Interviewer: The target is a sugar phosphate isomerase/epimerase from Brachybacterium.

Target sequence: MFSNLSAGALGLSLDLPTAVDLAAKHGFGGVDPDLDHFRTLGGASAVAEFAASVRERGLEWGMTGLPVPLDAPAEEFRRALVDLPEALELLTAAGVTRVGTWLRPMHDDRDHCVNWRLHAGRLALVGELLADAGLRIGLEYIGPKTLWSTERFPFIHSLREARELISDSGADNVGLILDSYHWYTAGESTADLAGLTDADIVSVDINDARDDRERDEQQDLDRRLPFATGVIDVPGFMDSVRAAEYSGPVKVEPFMKELAERPVDEVLEQISGLLDRAIAGE

Starting minibinder: MLEALIEYMTPEEYERFKRYEEMMAEYVALVKGGKLTEKERREIDEFLDEAFKFIYEMKLKKKEIRARR

A model of the two together, with the target as the first chain:
Amino acid sequence: MFSNLSAGALGLSLDLPTAVDLAAKHGFGGVDPDLDHFRTLGGASAVAEFAASVRERGLEWGMTGLPVPLDAPAEEFRRALVDLPEALELLTAAGVTRVGTWLRPMHDDRDHCVNWRLHAGRLALVGELLADAGLRIGLEYIGPKTLWSTERFPFIHSLREARELISDSGADNVGLILDSYHWYTAGESTADLAGLTDADIVSVDINDARDDRERDEQQDLDRRLPFATGVIDVPGFMDSVRAAEYSGPVKVEPFMKELAERPVDEVLEQISGLLDRAIAGE
Amino acid sequence: MLEALIEYMTPEEYERFKRYEEMMAEYVALVKGGKLTEKERREIDEFLDEAFKFIYEMKLKKKEIRARR
């Protein structure tokens, strides 16, 4: 597994070339690819050349957004399918292997059964299309009760449910985005992570939680840096990730607006140090 | 995992399953080739819903049979 710079997850406005330079400067093992940036480079050959320059700096690609919105209204989903071949050409040329999205944990219009079939069916189709391009899809369950309780129909908000959906889709290239925050807010333990393998995990996020809120009062967009409060057992979570022999990116998504107000080099030095500590098990 | 459902299917259910597999392969080829028509775009979600209703029914059938053993 490797430390990964995700500018978007940190709430930083960095273009991809700047993020690449900063990832190398601060000793990250990887950086997130950026499909929108690849589209500016003038074709697959230019994308391949840019990606080669990133690899020559010793950086791996983390994960970028799934270019098809699984949860969208039918017209939007169908439009994304029209655009998908171009997206796959650029991602393949870049050597990207990981895409992902979060599972919206509630809906006002689709009950659980309808929404389950919609997700499973769309994943089967999109999974097959992306498998041909050598891509894995990560799915992130969203644990906070303060989010999944806010609309008419709850949906998936636990590890067990996410794994069942992946199994129901029949897609072999679909796995998890494991996030310590969602693991904690779902009320899960290291026992729930037991038996996961590298093939089950596409990406890992580590965060901590506020110590002045109970588990069911935690807010999805208001987290803390790993180790900051100790509310989330980040060491135990990472022990389980190591036991899986996980080989992919590890990043932080704290939703802390003050990070964008600090000098970027100070933020990234801090984040790199926290990720190195978590990966090493120190 | 879908193959694990086949042993619980009648011959008619198996033929329906094979038709859904064939249709899925057709949609995959059309998307990859950039050849989806407007009609096919409108029908893709309906197809996926029907196919996965069937898959869900087969999973329930399997679960009920195994619970009797």
């Amino acid at each position: 597994m490797f430390s990964n710079l995700s500018a978007g997850a940190l709430g930083l406005s960095l273009d991809l070339p700047t993020a690449v330079d900063l990832a190398a400067k601060h000793g990250f093992g990887g950086v997130d690819p950026d499909l929108d940036h690849f589209r500016t480079l003038g074709g697959a050959s230019a994308v391949a050349e840019f990606a080669a320059s990133v690899r020559e700096r010793g950086l791996e690609w983390g994960m970028t957004g799934l270019p098809v919105p699984l949860d969208a209204p039918a017209e939007e989903f169908r439009r994304a399918l029209v655009d998908l071949p171009e997206a796959l050409e650029l991602l393949t040329a870049a050597g990207v292997t990981r895409v992902g999205t979060w599972l919206r944990p509630m809906h006002d219009d689709r009950d659980h059964c309808v929404n389950w079939r919609l997700h499973a069916g769309r994943l089967a189709l999109v999974g097959e299309l992306l498998a041909d391009a050598g891509l894995r899809i990560g799915l992130e369950y969203i644990g906070p009760k303060t989010l999944w309780s806010t609309e008419r129909f709850p949906f998936i908000h636990s590890l067990r449910e996410a794994r069942e959906l992946i199994s129901d889709s029949g897609a072999d290239n679909v796995g998890l985005i494991l996030d310590s925050y969602h693991w904690y807010t779902a009320g899960e333990s290291t026992a729930d992570l037991a038996g996961l393998t590298d093939a089950d995990i596409v990406s890992v996020d580590i965060n901590d939680a506020r110590d002045d809120r109970e588990r069911d009062e935690q807010q999805d967009l208001d987290r803390r840096l790993p180790f900051a409060t100790g509310v989330i057992d980040v060491p135990g979570f990472m022990d389980s990730v190591r036991a899986a022999e996980y080989s992919g990116p590890v990043k932080v998504e704290p939703f802390m607006k003050e990070l964008a107000e600090r000098p970027v080099d100070e933020v990234l030095e801090q984040i790199s140090g926290l990720l190195d500590r978590a990966i090493a098990g120190e | 995992m879908l193959e694990a459902l086949i042993e619980y299917m009648t011959p008619e259910e198996y033929e329906r399953f094979k038709r859904y597999e064939e249709m899925m392969a057709e949609y995959v080829a059309l998307v990859k080739g950039g050849k989806l028509t407007e009609k096919e775009r409108r029908e893709i979600d309906e197809f996926l819903d029907e196919a996965f209703k069937f898959i869900y029914e087969m999973k329930l059938k399997k679960k009920e049979i195994r619970a009797r053993r």

Designer: Every structure and outcome here is computed, with nothing measured in a lab.

Interviewer: What does R to L at position 41, in the binder's third helix, do?

Designer: It is predicted to boost binding. Arginine lies against target R78 and V82 and hydrogen-bonds to R78 through a backbone atom. Leucine loses that bond but keeps both neighbours, probably benefiting from having no positive charge beside R78. This candidate becomes the parent, the design that further mutations build on.

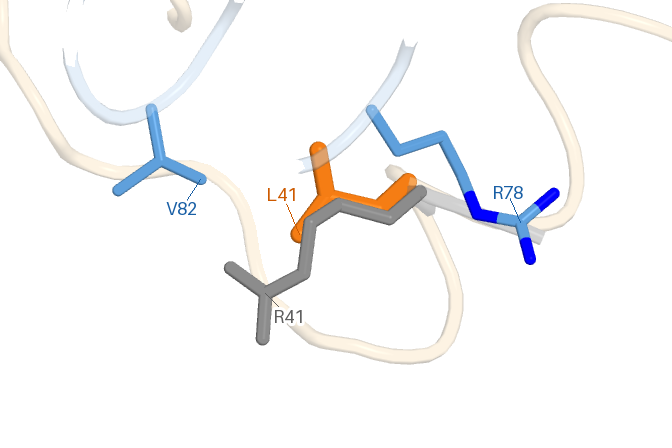
R to L at position 41 beside target R78 and V82, with the old side chain gray, the new one orange and target residues blue. Dashes in these pictures mark polar contacts in a single prediction; the text goes by what most predictions agree on, which may be fewer bonds.

Interviewer: And F to R at position 52, along the same helix?

Designer: Predicted binding hardly moves, so the parent stays. Phenylalanine covers target A120, G121 and A124. Arginine trades A124 for target R117 and forms a salt bridge with target D168, while binder K59 loses its bridge to target E164. The gains and losses may cancel.

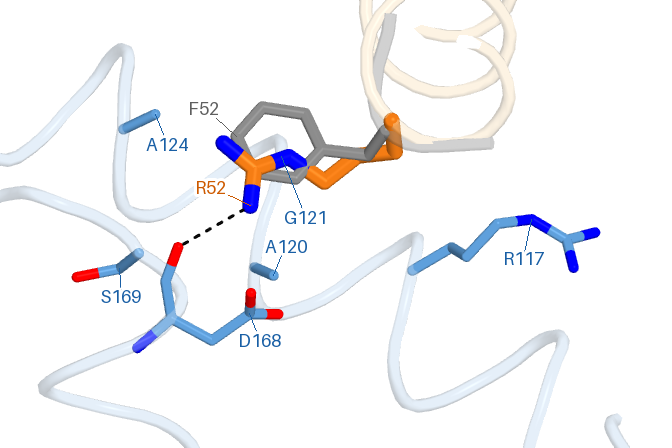
F to R at position 52, with target R117, A120, G121, A124 and D168.

Interviewer: What about V to W at position 28, in the second helix?

Designer: That is predicted to diminish binding sharply. Valine rests on target E128 and L129. Tryptophan also reaches target D132, but binder M24 loses touch with target A124. The large ring may keep the helices from seating closely, and valine stays.

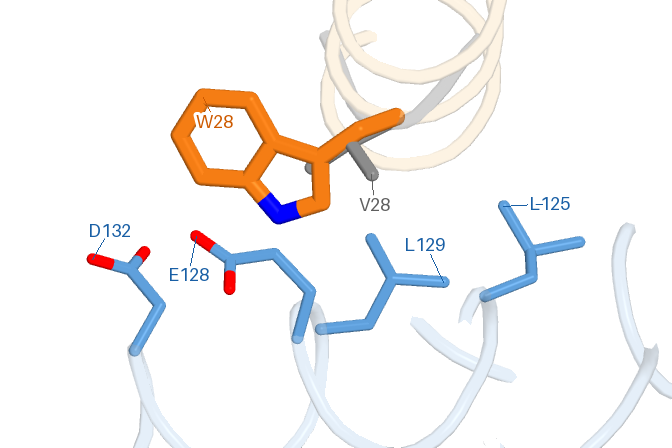
V to W at position 28, with target L125, E128, L129 and D132.

Interviewer: Suppose K to E at position 32 comes with L to W at position 41.

Designer: The pair is predicted to diminish binding and is dropped. Binder K32, in the second helix, has a salt bridge with target D132, which glutamate replaces with a meeting of negative charges. Tryptophan keeps target R78 but shifts from V82 to L81. Either mutation, or both, could be responsible.

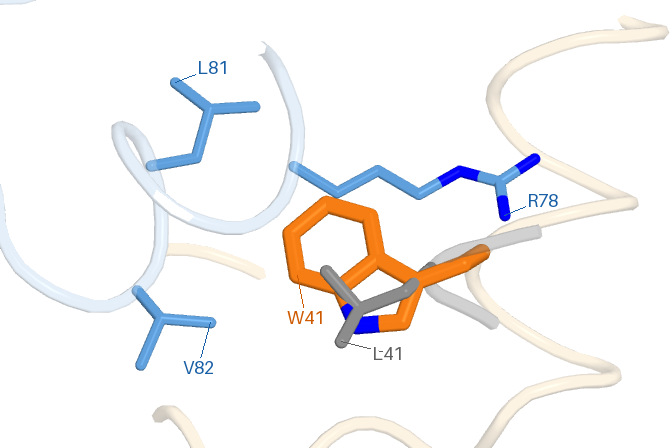
L to W at position 41, with target R78, L81 and V82.

Interviewer: How does G to A at position 33 fare?

Designer: Binding is predicted to stay about level, and glycine remains. Neither residue at this second-helix position makes a lasting contact with the target. Some contacts elsewhere disappear, including binder D45's salt bridge to target R78, with no evident cost.

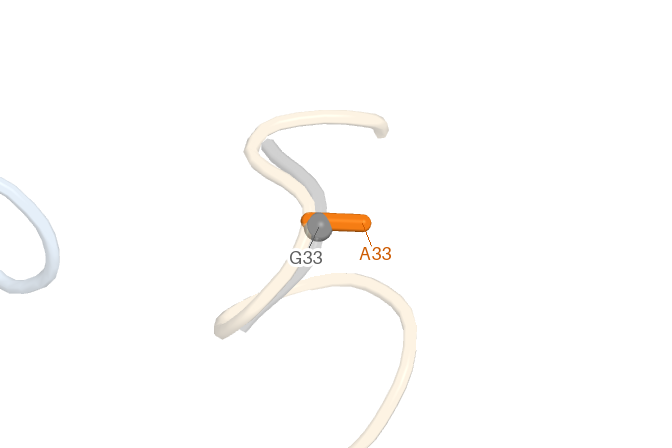
G to A at position 33, with no target residue near enough to draw.

Interviewer: Take D to V at position 45 with R to E at position 66, both in the third helix.

Designer: Together they are predicted to boost binding, and both enter the parent. Aspartate forms salt bridges with target R78 and R122, whereas valine nestles against target F77 and R78. Binder L41, L48 and Y56 also gain contact with target L81, F77 and W116, respectively, though binder D49 loses its bridge to target R117. Position 66 has no steady contact either way. Better nonpolar packing is a plausible cause, but the two mutations' effects cannot be separated.

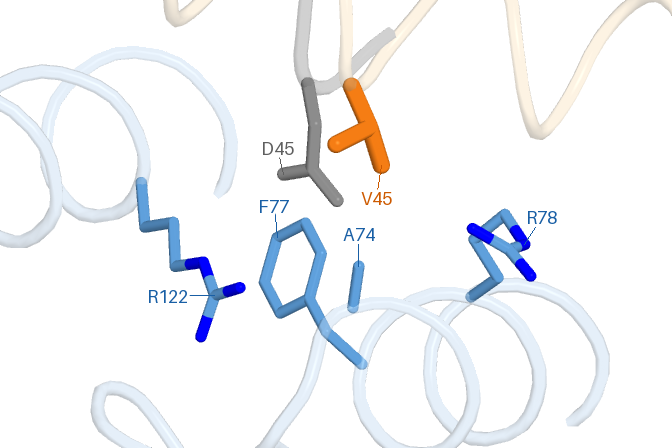
D to V at position 45, with target A74, F77, R78 and R122.

Interviewer: What happens with Y to L at position 56?

Designer: The prediction is essentially unchanged, so tyrosine stays. Its ring meets target C113, W116 and R117; leucine keeps the latter two and adds D168. Binder V45 and L48 let go of target F77, while binder D49 regains its bridge to R117, perhaps in compensation.

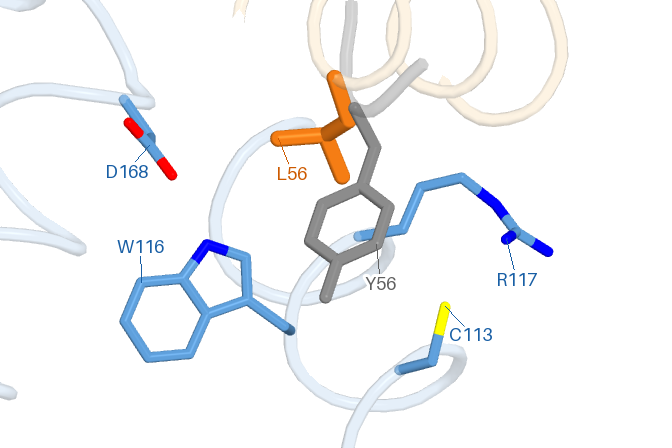
Y to L at position 56, with target C113, W116, R117 and D168.

Interviewer: And L to W at position 41 on its own?

Designer: This candidate is predicted to diminish binding greatly. Leucine fits against target R78, L81 and V82. Tryptophan exchanges V82 for target F77, while binder R42 and V45 both lose R78, and V45 loses F77 too. The ring seems to crowd out its neighbours, so the parent keeps leucine.

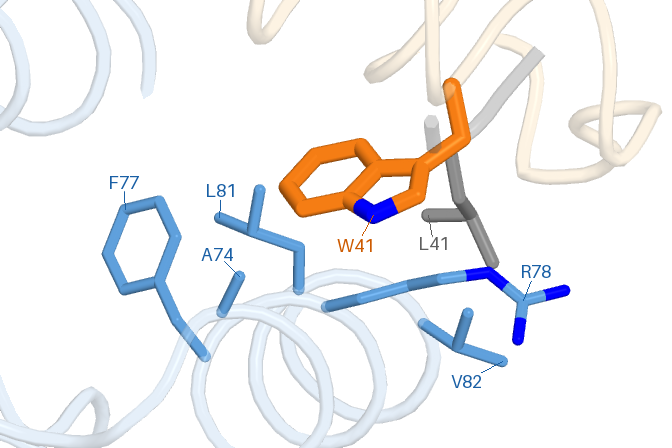
L to W at position 41, with target A74, F77, R78, L81 and V82.

Interviewer: How about L to K at position 36, in a binder loop, plus Y to E at position 56?

Designer: They leave predicted binding much as it is, and neither is kept. Position 36 only grazes the target around L81 with either residue. Glutamate replaces tyrosine's broad packing with a salt bridge to target R117, which binder D49 also bridges. Charge pairing may make up for the lost packing.

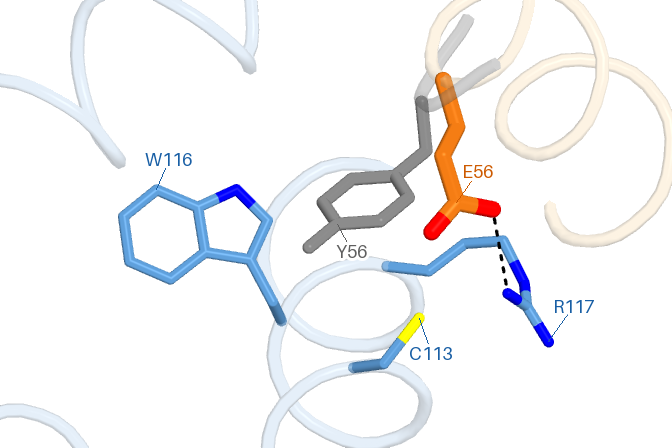
Y to E at position 56, with target C113, W116 and R117.

Interviewer: What does K to M at position 32 do?

Designer: Methionine is predicted to diminish binding, so lysine stays. It retains contact with target L129 and adds P85 and L88, but cannot form the salt bridge to target D132. Elsewhere, losses include binder Y56's contact with target W116. The earlier candidate with glutamate at position 32 also falls behind, consistent with the positive charge mattering here.

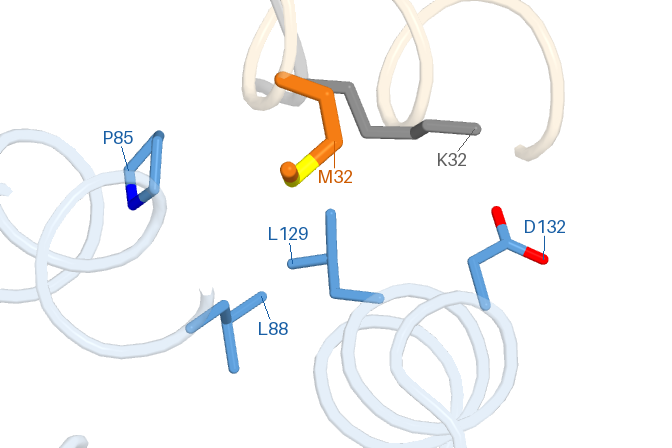
K to M at position 32, with target P85, L88, L129 and D132.

Interviewer: And next door, V to I at position 31?

Designer: No real change in binding is expected. Valine touches target L129, and isoleucine extends to target L81 and L125 as well, while binder L48 loses target F77. The extra reach brings no clear advantage, and valine remains.

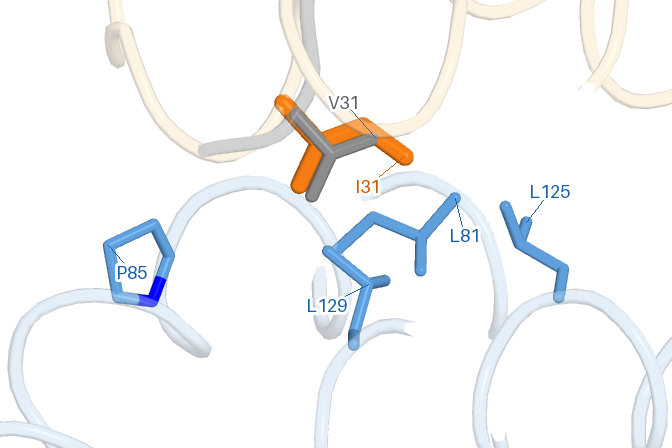
V to I at position 31, with target L81, P85, L125 and L129.

Interviewer: What about L to P at position 2, in the loop at the binder's beginning?

Designer: Proline is predicted to boost binding and joins the parent. Leucine touches G170 in a target loop; proline keeps that contact and adds target D168. Its ring restricts the backbone, so it may also steady this end of the binder.

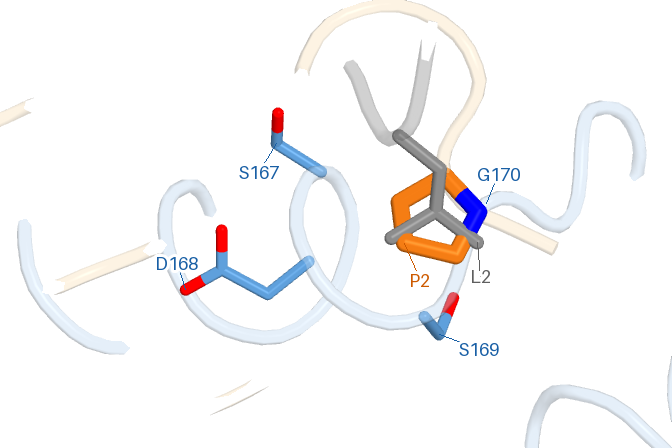
L to P at position 2, with target S167, D168, S169 and G170.

Interviewer: Consider K to Y at position 32 with F to L at position 52.

Designer: The combination is predicted to diminish binding severely and is set aside. In the parent, lysine pairs with target D132 and phenylalanine covers target A120, G121 and A124. The candidate cannot be placed reliably on the target, so its contacts offer no explanation, and neither mutation can be singled out.

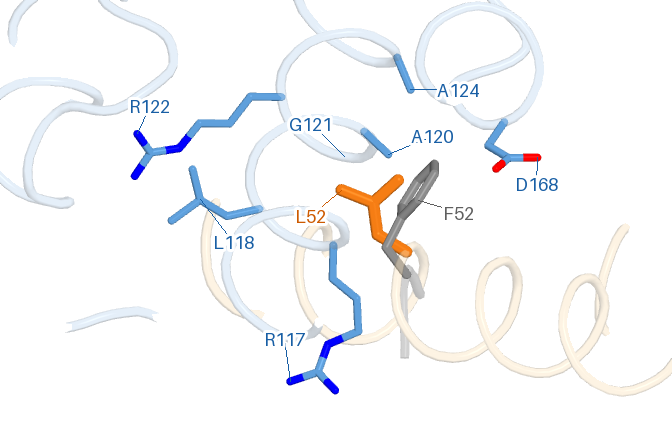
F to L at position 52, overlaid on the parent's pose, with target R117, A120, G121 and A124.

Interviewer: What comes of D to M at position 49, in the third helix?

Designer: Predicted binding is greatly diminished, and aspartate stays. It only brushes target R117 in the parent, and the methionine candidate has no trustworthy bound arrangement. The contacts don't explain so large a drop.

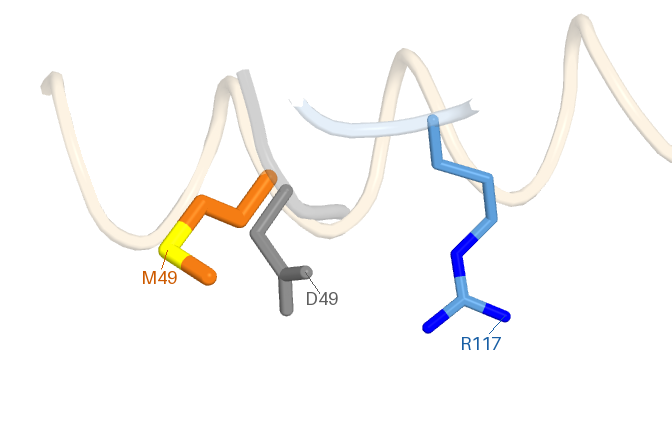
D to M at position 49, overlaid on the parent's pose, with target R117.

Interviewer: Which design ranks highest overall?

Designer: The current parent, whose predicted binding is far better than the starting design's, with a confidently modelled interface. It carries L to P at position 2, R to L at position 41, D to V at position 45 and R to E at position 66.

Its sequence: MPEALIEYMTPEEYERFKRYEEMMAEYVALVKGGKLTEKELREIVEFLDEAFKFIYEMKLKKKEIEARR

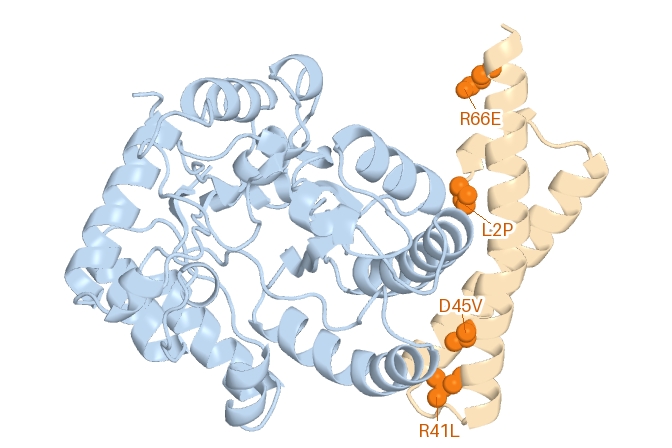
The whole final complex, with the target pale blue, the binder pale orange and side chains that differ from the start as orange spheres.

Interviewer: So what does this target want from a binder?

Designer: The predictions favor a nonpolar core with matched charges around it. Binder M24, V28, V31, L48 and F52 cover the target helix from A120 to L129. Near target F77, R78, L81 and V82, modest aliphatic side chains do best: leucine at binder position 41, and valine at 45, though that comes paired with glutamate at 66. Proline at binder position 2 suits target D168 and G170. Lysine is preferred at binder position 32, opposite target D132, while binder K59 pairs with target E164 and D168, and binder K63 with E164.

There is some latitude in the binder, with isoleucine tolerated at 31, arginine at 52 and leucine at 56. The predictions argue against tryptophan at 28 or 41, methionine at 49, and giving up the positive charge at 32.